Substitutions in a nanobody against an RNA 2',3'-cyclic phosphodiesterase

The starting design was a 114-residue nanobody, modelled against helices and an adjoining loop of RNA 2',3'-cyclic phosphodiesterase from Methylomonas. Nothing was tested at the bench, so all structures and effects on binding here are computed predictions.

Target: MKRLFFALWPNQDTRRQCNQLSLKMLGCGKPVAANNLHVTLLFLGLVDAAGQQAVSKAACRIAIEPFCLAFDRVDFWKKPAIVCLRAEQVDRVLSTWVETLTVAALENGIAVDQRPYKPHVTLLRKAKQLPVAEFEPIIWRAEGFCLVESCSTPSGVEYRVLERWGLSA

Starting nanobody: QVQLVESGGGLVQVGGSLRLSCVVSGSKHPLVLLGWYRQAPGKRREMVADISLSGSTYYAGSVKGRFTISRDNAKKTSYLQMNNVKPEDTGVYYCRLLEFGSYWGQGTQVTVSS

A model of the two together, with the target as the first chain:
Amino acid sequence: MKRLFFALWPNQDTRRQCNQLSLKMLGCGKPVAANNLHVTLLFLGLVDAAGQQAVSKAACRIAIEPFCLAFDRVDFWKKPAIVCLRAEQVDRVLSTWVETLTVAALENGIAVDQRPYKPHVTLLRKAKQLPVAEFEPIIWRAEGFCLVESCSTPSGVEYRVLERWGLSA
Amino acid sequence: QVQLVESGGGLVQVGGSLRLSCVVSGSKHPLVLLGWYRQAPGKRREMVADISLSGSTYYAGSVKGRFTISRDNAKKTSYLQMNNVKPEDTGVYYCRLLEFGSYWGQGTQVTVSS
Repeated sequence: MKRLFFALWPNQDTRRQCNQLSLKMLGCGKPVAANNLHVTLLFLGLVDAAGQQAVSKAACRIAIEPFCLAFDRVDFWKKPAIVCLRAEQVDRVLSTWVETLTVAALENGIAVDQRPYKPHVTLLRKAKQLPVAEFEPIIWRAEGFCLVESCSTPSGVEYRVLERWGLSA
Repeated sequence: QVQLVESGGGLVQVGGSLRLSCVVSGSKHPLVLLGWYRQAPGKRREMVADISLSGSTYYAGSVKGRFTISRDNAKKTSYLQMNNVKPEDTGVYYCRLLEFGSYWGQGTQVTVSS
């Protein structure tokens, strides 16, 4: 069983911009490691090898249309104790990817969250307050998505990209 | 396999109404994003409206308030209700399905006359 999710994974420039922003917020929480920065599309939870193969096969068929997300606001979510970047507008392509992946998961017996999707990038964990920081909107260009494993290690959570789909040639 | 068939196009007078239908066949799962696009002569195909599996709708600014998209999931059909039509609404209207692929219908002509 692997703990899996679908995500947008940042390019180096986007990762650097998000990490640099988190450094302006060091007093408000614990920064997410730069290599762990991402936008979750859909959590699958614990999935066996057959389930993983089924959702990977379905994901391979999804039409890839590039779009941009403008992360233009910072929020503090008290309950999970995180500081995150939010995008005010969500492109319909992103919503369609999430809905299609949801259909694929449900058709393969994987229970998933079906609440309205709200993309975000977690910058700080164990956060205590909303930081005060000025920043230019961070443009996240999405040309595909990936399947990621969440691994628990003695040093914390490690994310491993298992498979990618998109305009990567 | 997946086929989209539009119907309901034709001639309509300025200020009139027309209802387009698109029936999807050959899909083995719930349809995800159903949309309508149009192309006027000499122009690029443009989005008109779409509706997600959850029922969330989006409209181009030029048709907002005049057109309504809806879907019947049991019949695998999307509808475009066109009210208060204008001459600039003239064109070929195409149904689209976006999900595990991008699929298009053959188009249906809508002509708005005075």

Residues are numbered sequentially along each chain, without an antibody numbering scheme. In the binder's CDR1, His29, Pro30, Val32 and Leu33 rested on the target's Glu107, Val103, Glu99 and Thr96, respectively. In CDR2, Asp50 formed a salt bridge with target Arg92, while Ser52, Ser54 and the backbone of Leu53 hydrogen-bonded to target Glu99. In CDR3, Arg96 paired with target Glu65, Leu98 lay against target Thr96, and Phe100 nestled among the target's Ala58, Arg61, Thr100, Val103 and Ala104.

Each mutant was built on, and compared with, the best design so far, called the current lead. All substitutions were in the binder.

The first mutant combined L34T in CDR1 with E99Y in CDR3. Leu34 had no steady target contact, and the binder's Glu99 only grazed target Ile62, Ala63 and Thr100. The pair was predicted to make the nanobody bind far worse, and the starting design remained the current lead. No reliable pose emerged, so neither substitution could be singled out.

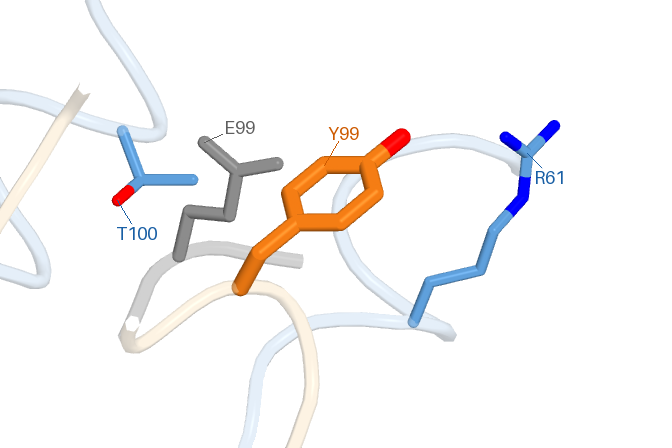
E99Y laid onto the earlier pose near target Arg61 and Thr100, with the old side chain gray, the new one orange and target residues blue. Throughout, dashed lines are the polar contacts of just the one model drawn; the text counts only contacts that most of the models share.

Y58N replaced a CDR2 tyrosine that had no steady contact with the target. The predicted binding outlook was strongly positive, and this mutant became the current lead. Asn58 merely brushed target Arg92. Elsewhere, the binder's Ser54 backbone bonded to target Glu99 as Ser52 let go, and Phe100 traded packing on target Val103 for a backbone hydrogen bond with Ala63. The benefit may have come from this resettling, since the asparagine itself touched so little.

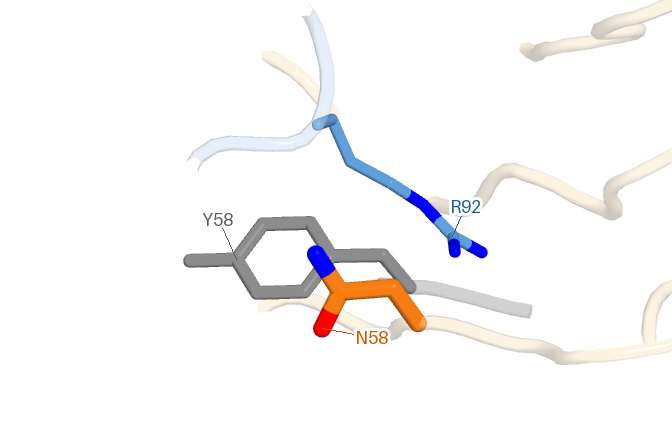
Y58N beside target Arg92.

P30A and E99F came next. Pro30 had rested on target Val103, and the binder's Glu99 had skimmed target Thr100. The modelled interaction was strengthened, and both substitutions joined the current lead. Ala30 kept the Val103 contact, while Phe99 lightly touched target Ile62, Ala63 and Thr100. The binder's His29 and the Gly101 backbone gained hydrogen bonds to target Arg61, and Phe100 regained Val103 but lost its Ala63 bond. Removing a charge beside a largely nonpolar patch may have helped, as may releasing the proline's backbone constraint.

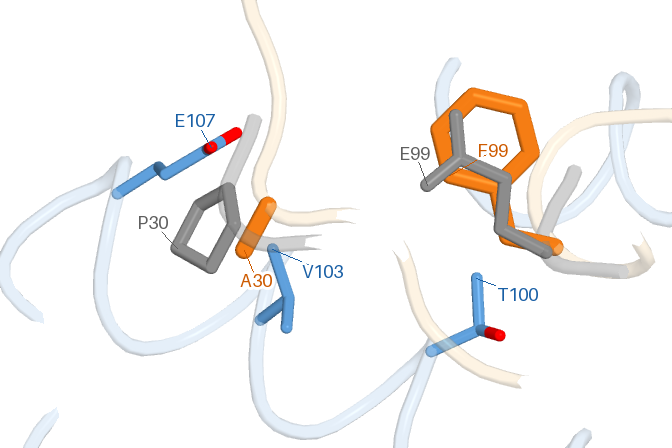
E99F and P30A with target Thr100, Val103 and Glu107.

S52Y, F99W and G101R enlarged three side chains at once. Ser52 had grazed target Arg92 and Glu99, Phe99 had lain loosely near target Ile62, Ala63 and Thr100, and Gly101 had bonded backbone to backbone with target Arg61. The nanobody was predicted to bind much worse, so the lead stood. The model could not place this mutant with confidence; crowding was one possible cause.

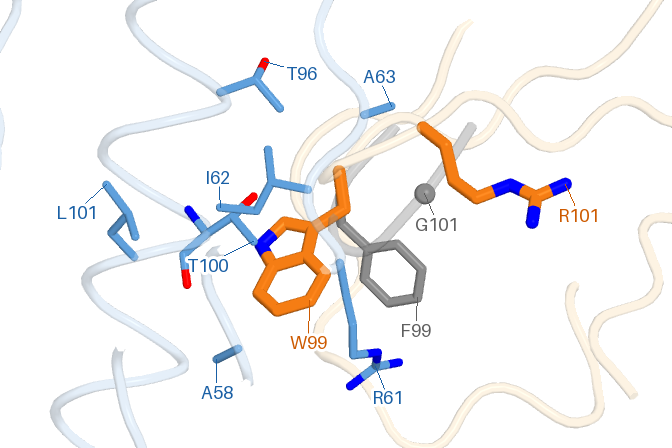
F99W and G101R laid onto the earlier pose among target Ala58, Arg61, Ile62, Ala63, Thr96, Thr100 and Leu101.

S56E altered a CDR2 serine that hydrogen-bonded to target Arg92 through both backbone and side chain, and was paired with S102Y, at a CDR3 serine just touching target Ala63 and Glu65. The computed outlook for binding was strongly negative, and both were dropped. There was no dependable pose. Glutamate might seem a natural partner for arginine, but its longer side chain may not have reproduced the serine's close-range bonding.

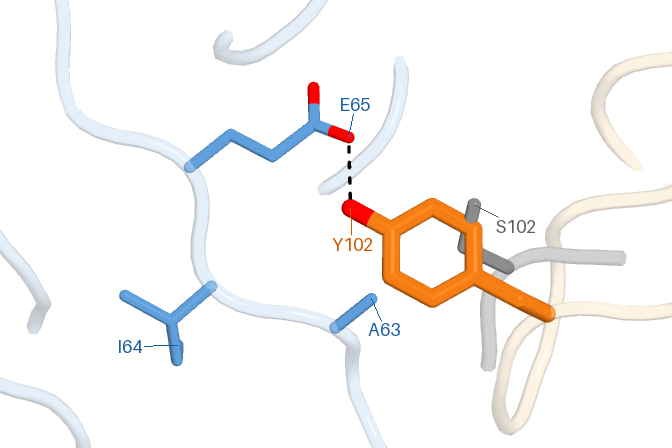
S102Y near target Ala63, Ile64 and Glu65.

Another mutant carried L53R, F99L and S102R. The Leu53 backbone had bonded to target Glu99, while Phe99 and Ser102 had light contacts around target Ala63. The predicted interaction was greatly weakened, leaving the lead unchanged. Arg53 kept the backbone bond and leaned on target Val103, Leu99 grazed only target Thr100, and Arg102 formed a salt bridge with target Glu65. However, the binder's Arg96 lost its own bridge to Glu65, Leu33 left target Thr96, and Phe100 left Val103. The new contacts apparently displaced old ones instead of adding to them.

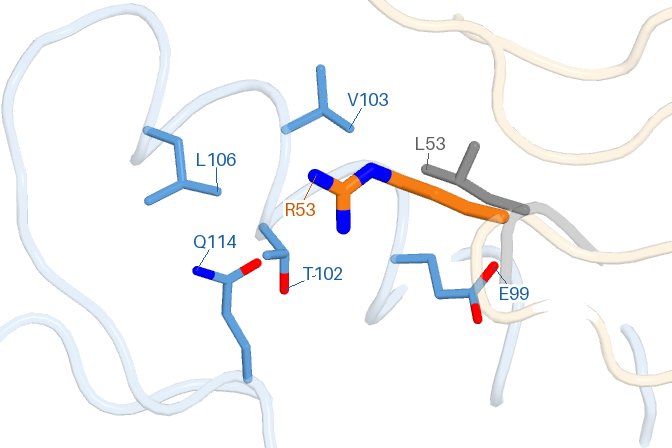
L53R with target Glu99, Thr102, Val103, Leu106 and Gln114.

G101E, made alone, changed the glycine whose backbone bonded to target Arg61. It was predicted to make binding far worse and was not kept. Glu101 only brushed target Ala63. The binder's Phe99 settled onto target Thr100 and Val103, but both Gly101's and His29's bonds to Arg61 disappeared, and Val32 came off target Thr96 and Thr100. An unpaired negative charge near the loop bearing target Glu65 may have been unfavorable.

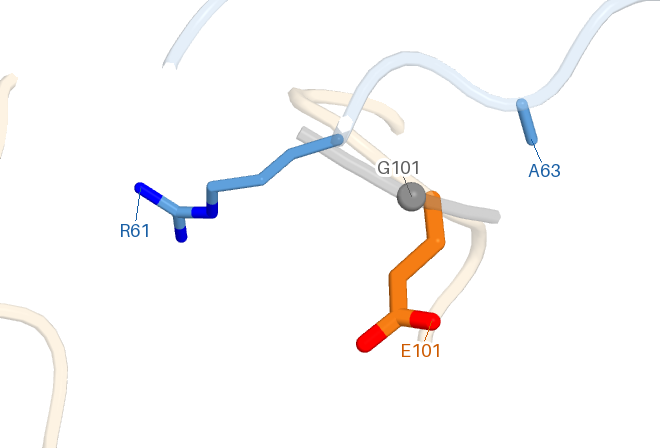
G101E near target Arg61 and Ala63.

L53S, S56A and R96T changed residues that had, respectively, a backbone bond to target Glu99, hydrogen bonds to target Arg92 and a salt bridge to target Glu65. The predicted outlook was very poor, and the lead was retained. No credible pose was found. Removing a hydroxyl and a charge together may have cost too much polar anchoring.

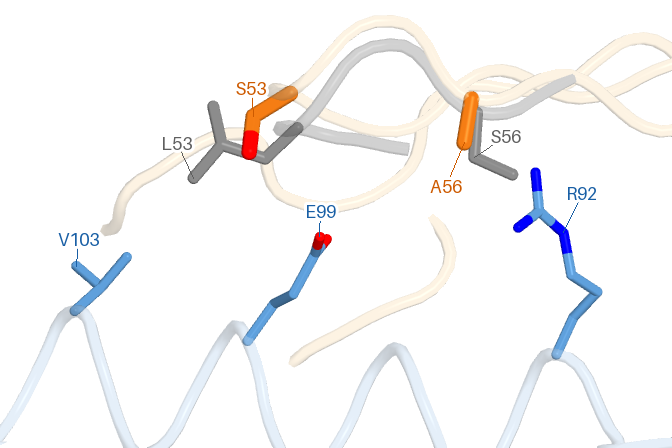
L53S and S56A laid onto the earlier pose with target Arg92, Glu99 and Val103.

L98T and F100Y both introduced hydroxyl groups into CDR3. Leu98 had rested on target Thr96, and Phe100 on target Ala58, Arg61, Ile62, Thr100, Val103 and Ala104. The modelled interaction was roughly preserved, which did not displace the lead. Thr98 barely reached Thr96. Tyr100 kept most of the ring's packing and bonded backbone to backbone with target Ala63, but left Val103 and Ala104, and CDR1 loosened. This site seemed to accept either aromatic ring.

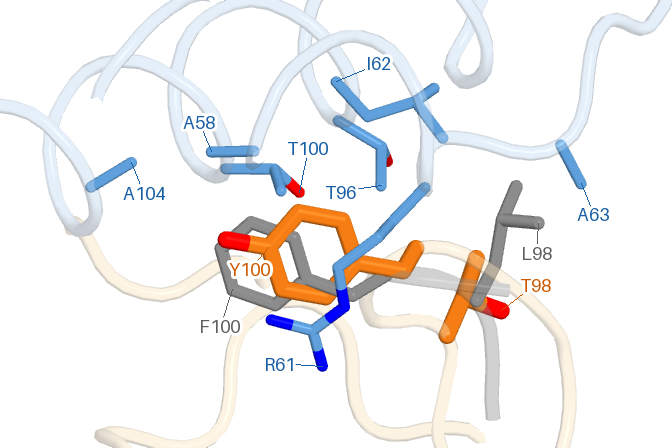
F100Y and L98T with target Ala58, Arg61, Ile62, Ala63, Thr96, Thr100 and Ala104.

H29Q replaced a histidine hydrogen-bonded to target Arg61 and Glu107, while G101F replaced the glycine bonded to Arg61. Together they were predicted to make the nanobody bind much worse, and were discarded. Gln29 held Glu107 only, and Phe101 lay on target Ala63. The binder's Val32, Leu33 and Phe100 each gave up some packing, although Phe99 gained some. Accommodating the new ring may have shifted the loops, but its effect was not isolated.

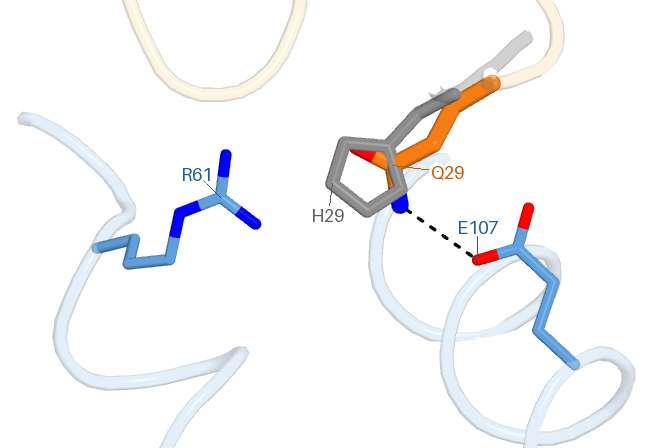
H29Q with target Arg61 and Glu107.

D50T changed the aspartate that lay against target Arg92 and formed a salt bridge with it. The computed binding outlook was sharply negative, so Asp50 stayed. The mutant had no trustworthy pose. Threonine cannot balance the arginine's charge, and this lone substitution suggested that the salt bridge was a central anchor.

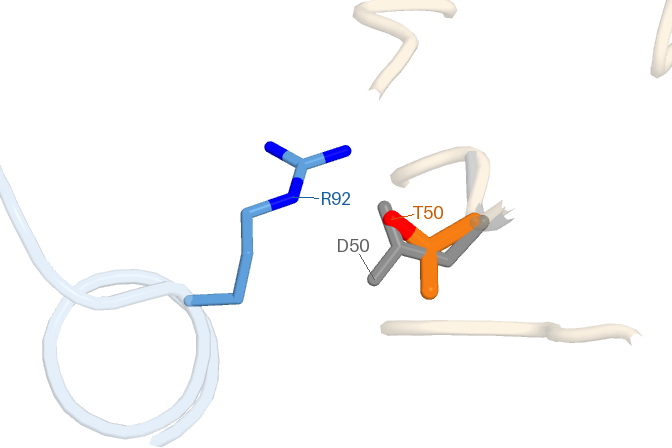
D50T laid onto the earlier pose beside target Arg92.

N58Y restored the original tyrosine in place of an asparagine that just touched target Arg92. The predicted interaction was greatly weakened, and Asn58 was retained. The model gave no firm pose. This agreed with the earlier preference for asparagine over tyrosine, without revealing its cause.

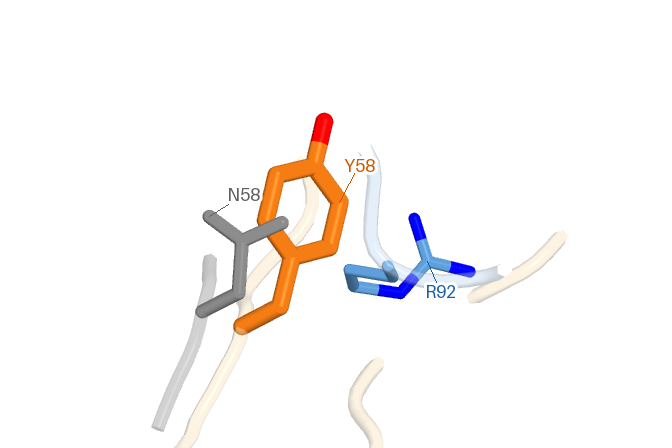
N58Y beside target Arg92.

N58W put a still larger ring in place of the same lightly touching asparagine. The nanobody was predicted to bind about as well as before, and the lead stood. Trp58 hydrogen-bonded to the backbone of target Val90 and lay across target Asp91, Arg92 and Ser95. Phe99 gained packing, but the binder's His29, Val32 and Leu33 lost contacts, perhaps cancelling the gains. Bulk alone therefore could not explain the tyrosine result.

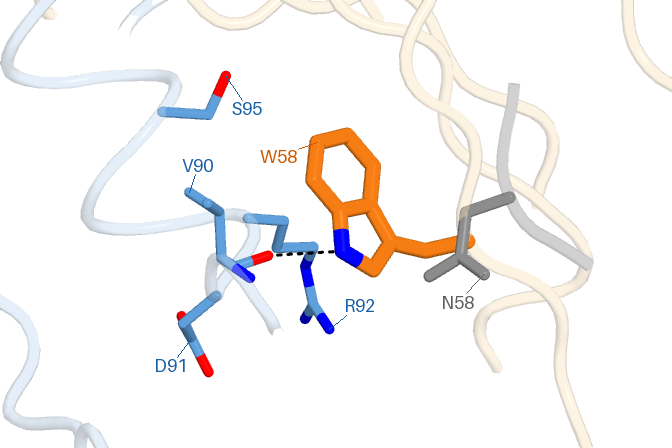
N58W with target Val90, Asp91, Arg92 and Ser95.

S56T, N58E and G101M were then combined. Ser56 had hydrogen-bonded to target Arg92, Asn58 had grazed it, and Gly101 had bonded to target Arg61. The predicted outlook was negative, and none was carried forward. Thr56 kept the serine's bonds and Glu58 added a salt bridge to Arg92, but Met101 found no steady partner and CDR1 again shed contacts. The extra charge pair apparently did not make up for those losses.

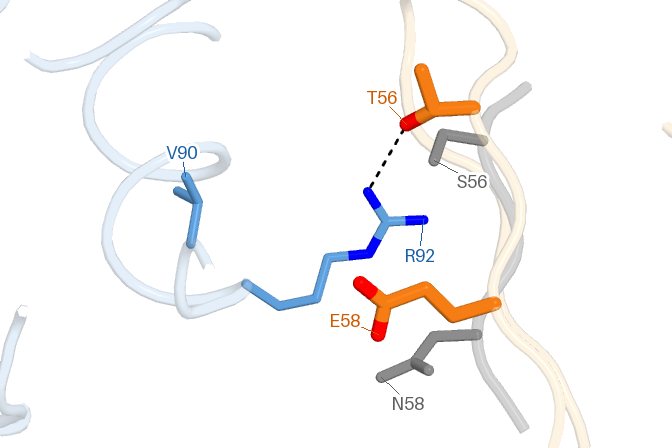
S56T and N58E with target Val90 and Arg92.

I51L, F99D and G101L followed. Ile51 had skimmed target Arg92, Phe99 had skimmed target Ile62, Ala63 and Thr100, and Gly101 had its backbone bond to target Arg61. The modelled interaction was weakened, so the lead was unchanged. Leu51 behaved like isoleucine, Asp99 grazed target Thr96 and Thr100, and Leu101 barely met Arg61. The binder's His29 and Val32 lost contacts. Returning an acid to position 99, with no positive partner, may have contributed.

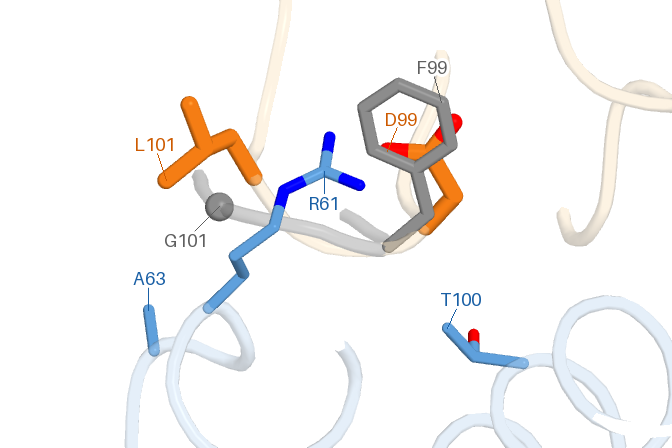
F99D and G101L near target Arg61, Ala63 and Thr100.

In the L33F, S56F and L98M mutant, the old residues all met one stretch of target helix: Leu33 at Arg92 and Thr96, Ser56 at Arg92, and Leu98 at Thr96. The set was predicted to make binding far worse and was rejected. No convincing pose was obtained. The rings may have crowded target Arg92, and phenylalanine could not replace the serine's hydroxyl.

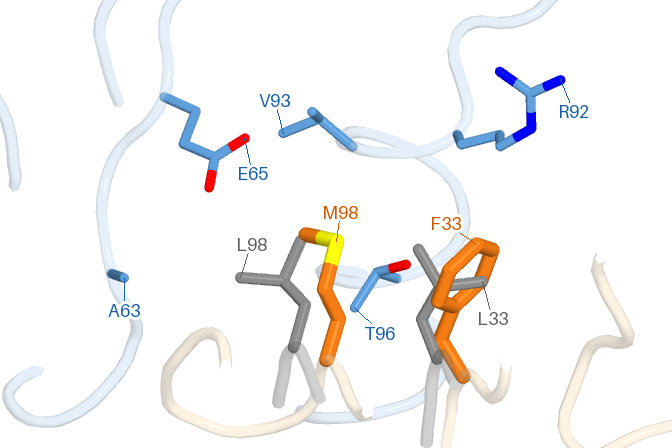
L98M and L33F with target Ala63, Glu65, Arg92, Val93 and Thr96.

F99L and G101D replaced the ring lying loosely near target Thr100 and the glycine bonded to target Arg61. The computed binding outlook was unfavorable, and the lead stayed. Leu99 and Asp101 only brushed target Thr100 and Ala63, respectively. The binder's Phe100 gained the backbone bond to Ala63 but slipped off target Val103 and Ala104, and Leu33 left target Thr96. An acid at 101 may again have been a liability, though the leucine could share the blame.

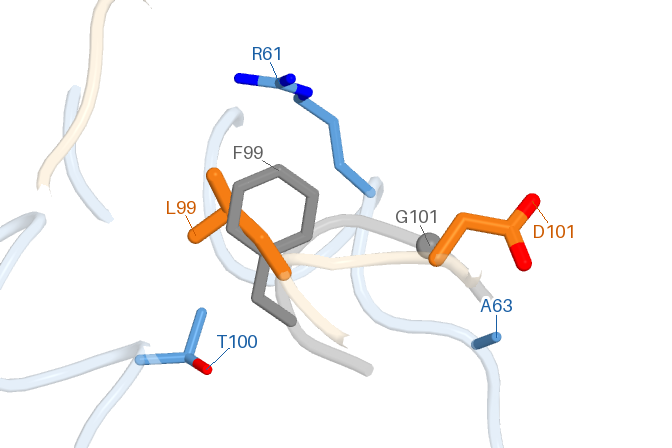
G101D and F99L near target Arg61, Ala63 and Thr100.

H29S, L98V and G101Q were made together. His29 had bonded to target Arg61 and Glu107, Leu98 had rested on target Thr96, and Gly101 had bonded to Arg61. The predicted interaction was strengthened, and this mutant became the current lead. Ser29 kept the Glu107 bond, Val98 kept the Thr96 contact, and Gln101 lightly touched target Ala63. The binder's Phe99 settled onto target Thr100 and Val103, and Phe100 bonded backbone to backbone with Ala63. The hydrogen bonds to Arg61, the Arg96 salt bridge and some CDR1 packing were lost. Smaller residues at 29 and 98 may have let CDR3 seat better, but similar shifts appeared in poorer mutants, so the contacts did not fully explain the gain.

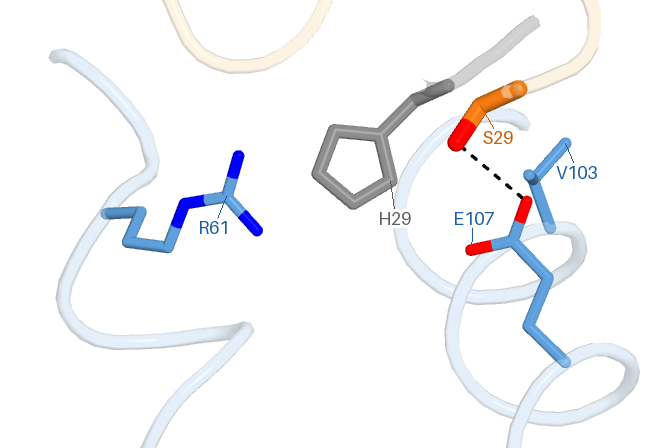
H29S with target Arg61, Val103 and Glu107.

That mutant was the best design overall, carrying H29S, P30A, Y58N, L98V, E99F and G101Q. It had a confidently modelled interface and was predicted to bind far better than the starting nanobody.

Final nanobody: QVQLVESGGGLVQVGGSLRLSCVVSGSKSALVLLGWYRQAPGKRREMVADISLSGSTNYAGSVKGRFTISRDNAKKTSYLQMNNVKPEDTGVYYCRLVFFQSYWGQGTQVTVSS

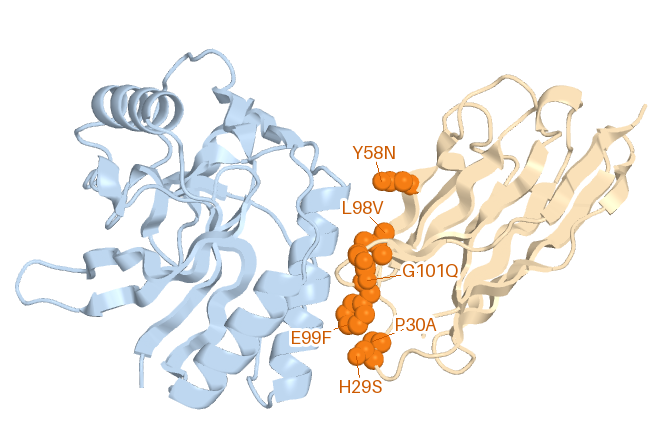
The whole final complex, with the target pale blue, the binder pale orange and side chains that differ from the start as orange spheres.

Against this target, the predictions favored a polar grip from CDR2 together with aromatic packing from CDR3. Target Arg92 was best met by the binder's Asp50 and a small hydroxyl-bearing residue at 56, and target Glu99 by Ser54 and the backbone at 53 and 54. A small hydrogen-bonding residue at binder position 29 sufficed for target Glu107. The favored CDR3 had a compact hydrophobic residue at 98 on target Thr96, phenylalanine at 99 on target Thr100 and Val103, and an aromatic ring at 100 against target Ala58, Arg61, Ile62 and Thr100. At binder position 58, asparagine or tryptophan served.

The predictions argued against losing Asp50, placing tyrosine at 58 or putting an acid at 101, where neutral glutamine was accommodated. Less certainly, because the substitutions came in groups, they disfavored an acid at 99 and extra bulk at 33, 52 or 56. Mutants that added salt bridges while losing packing elsewhere were not predicted to bind better.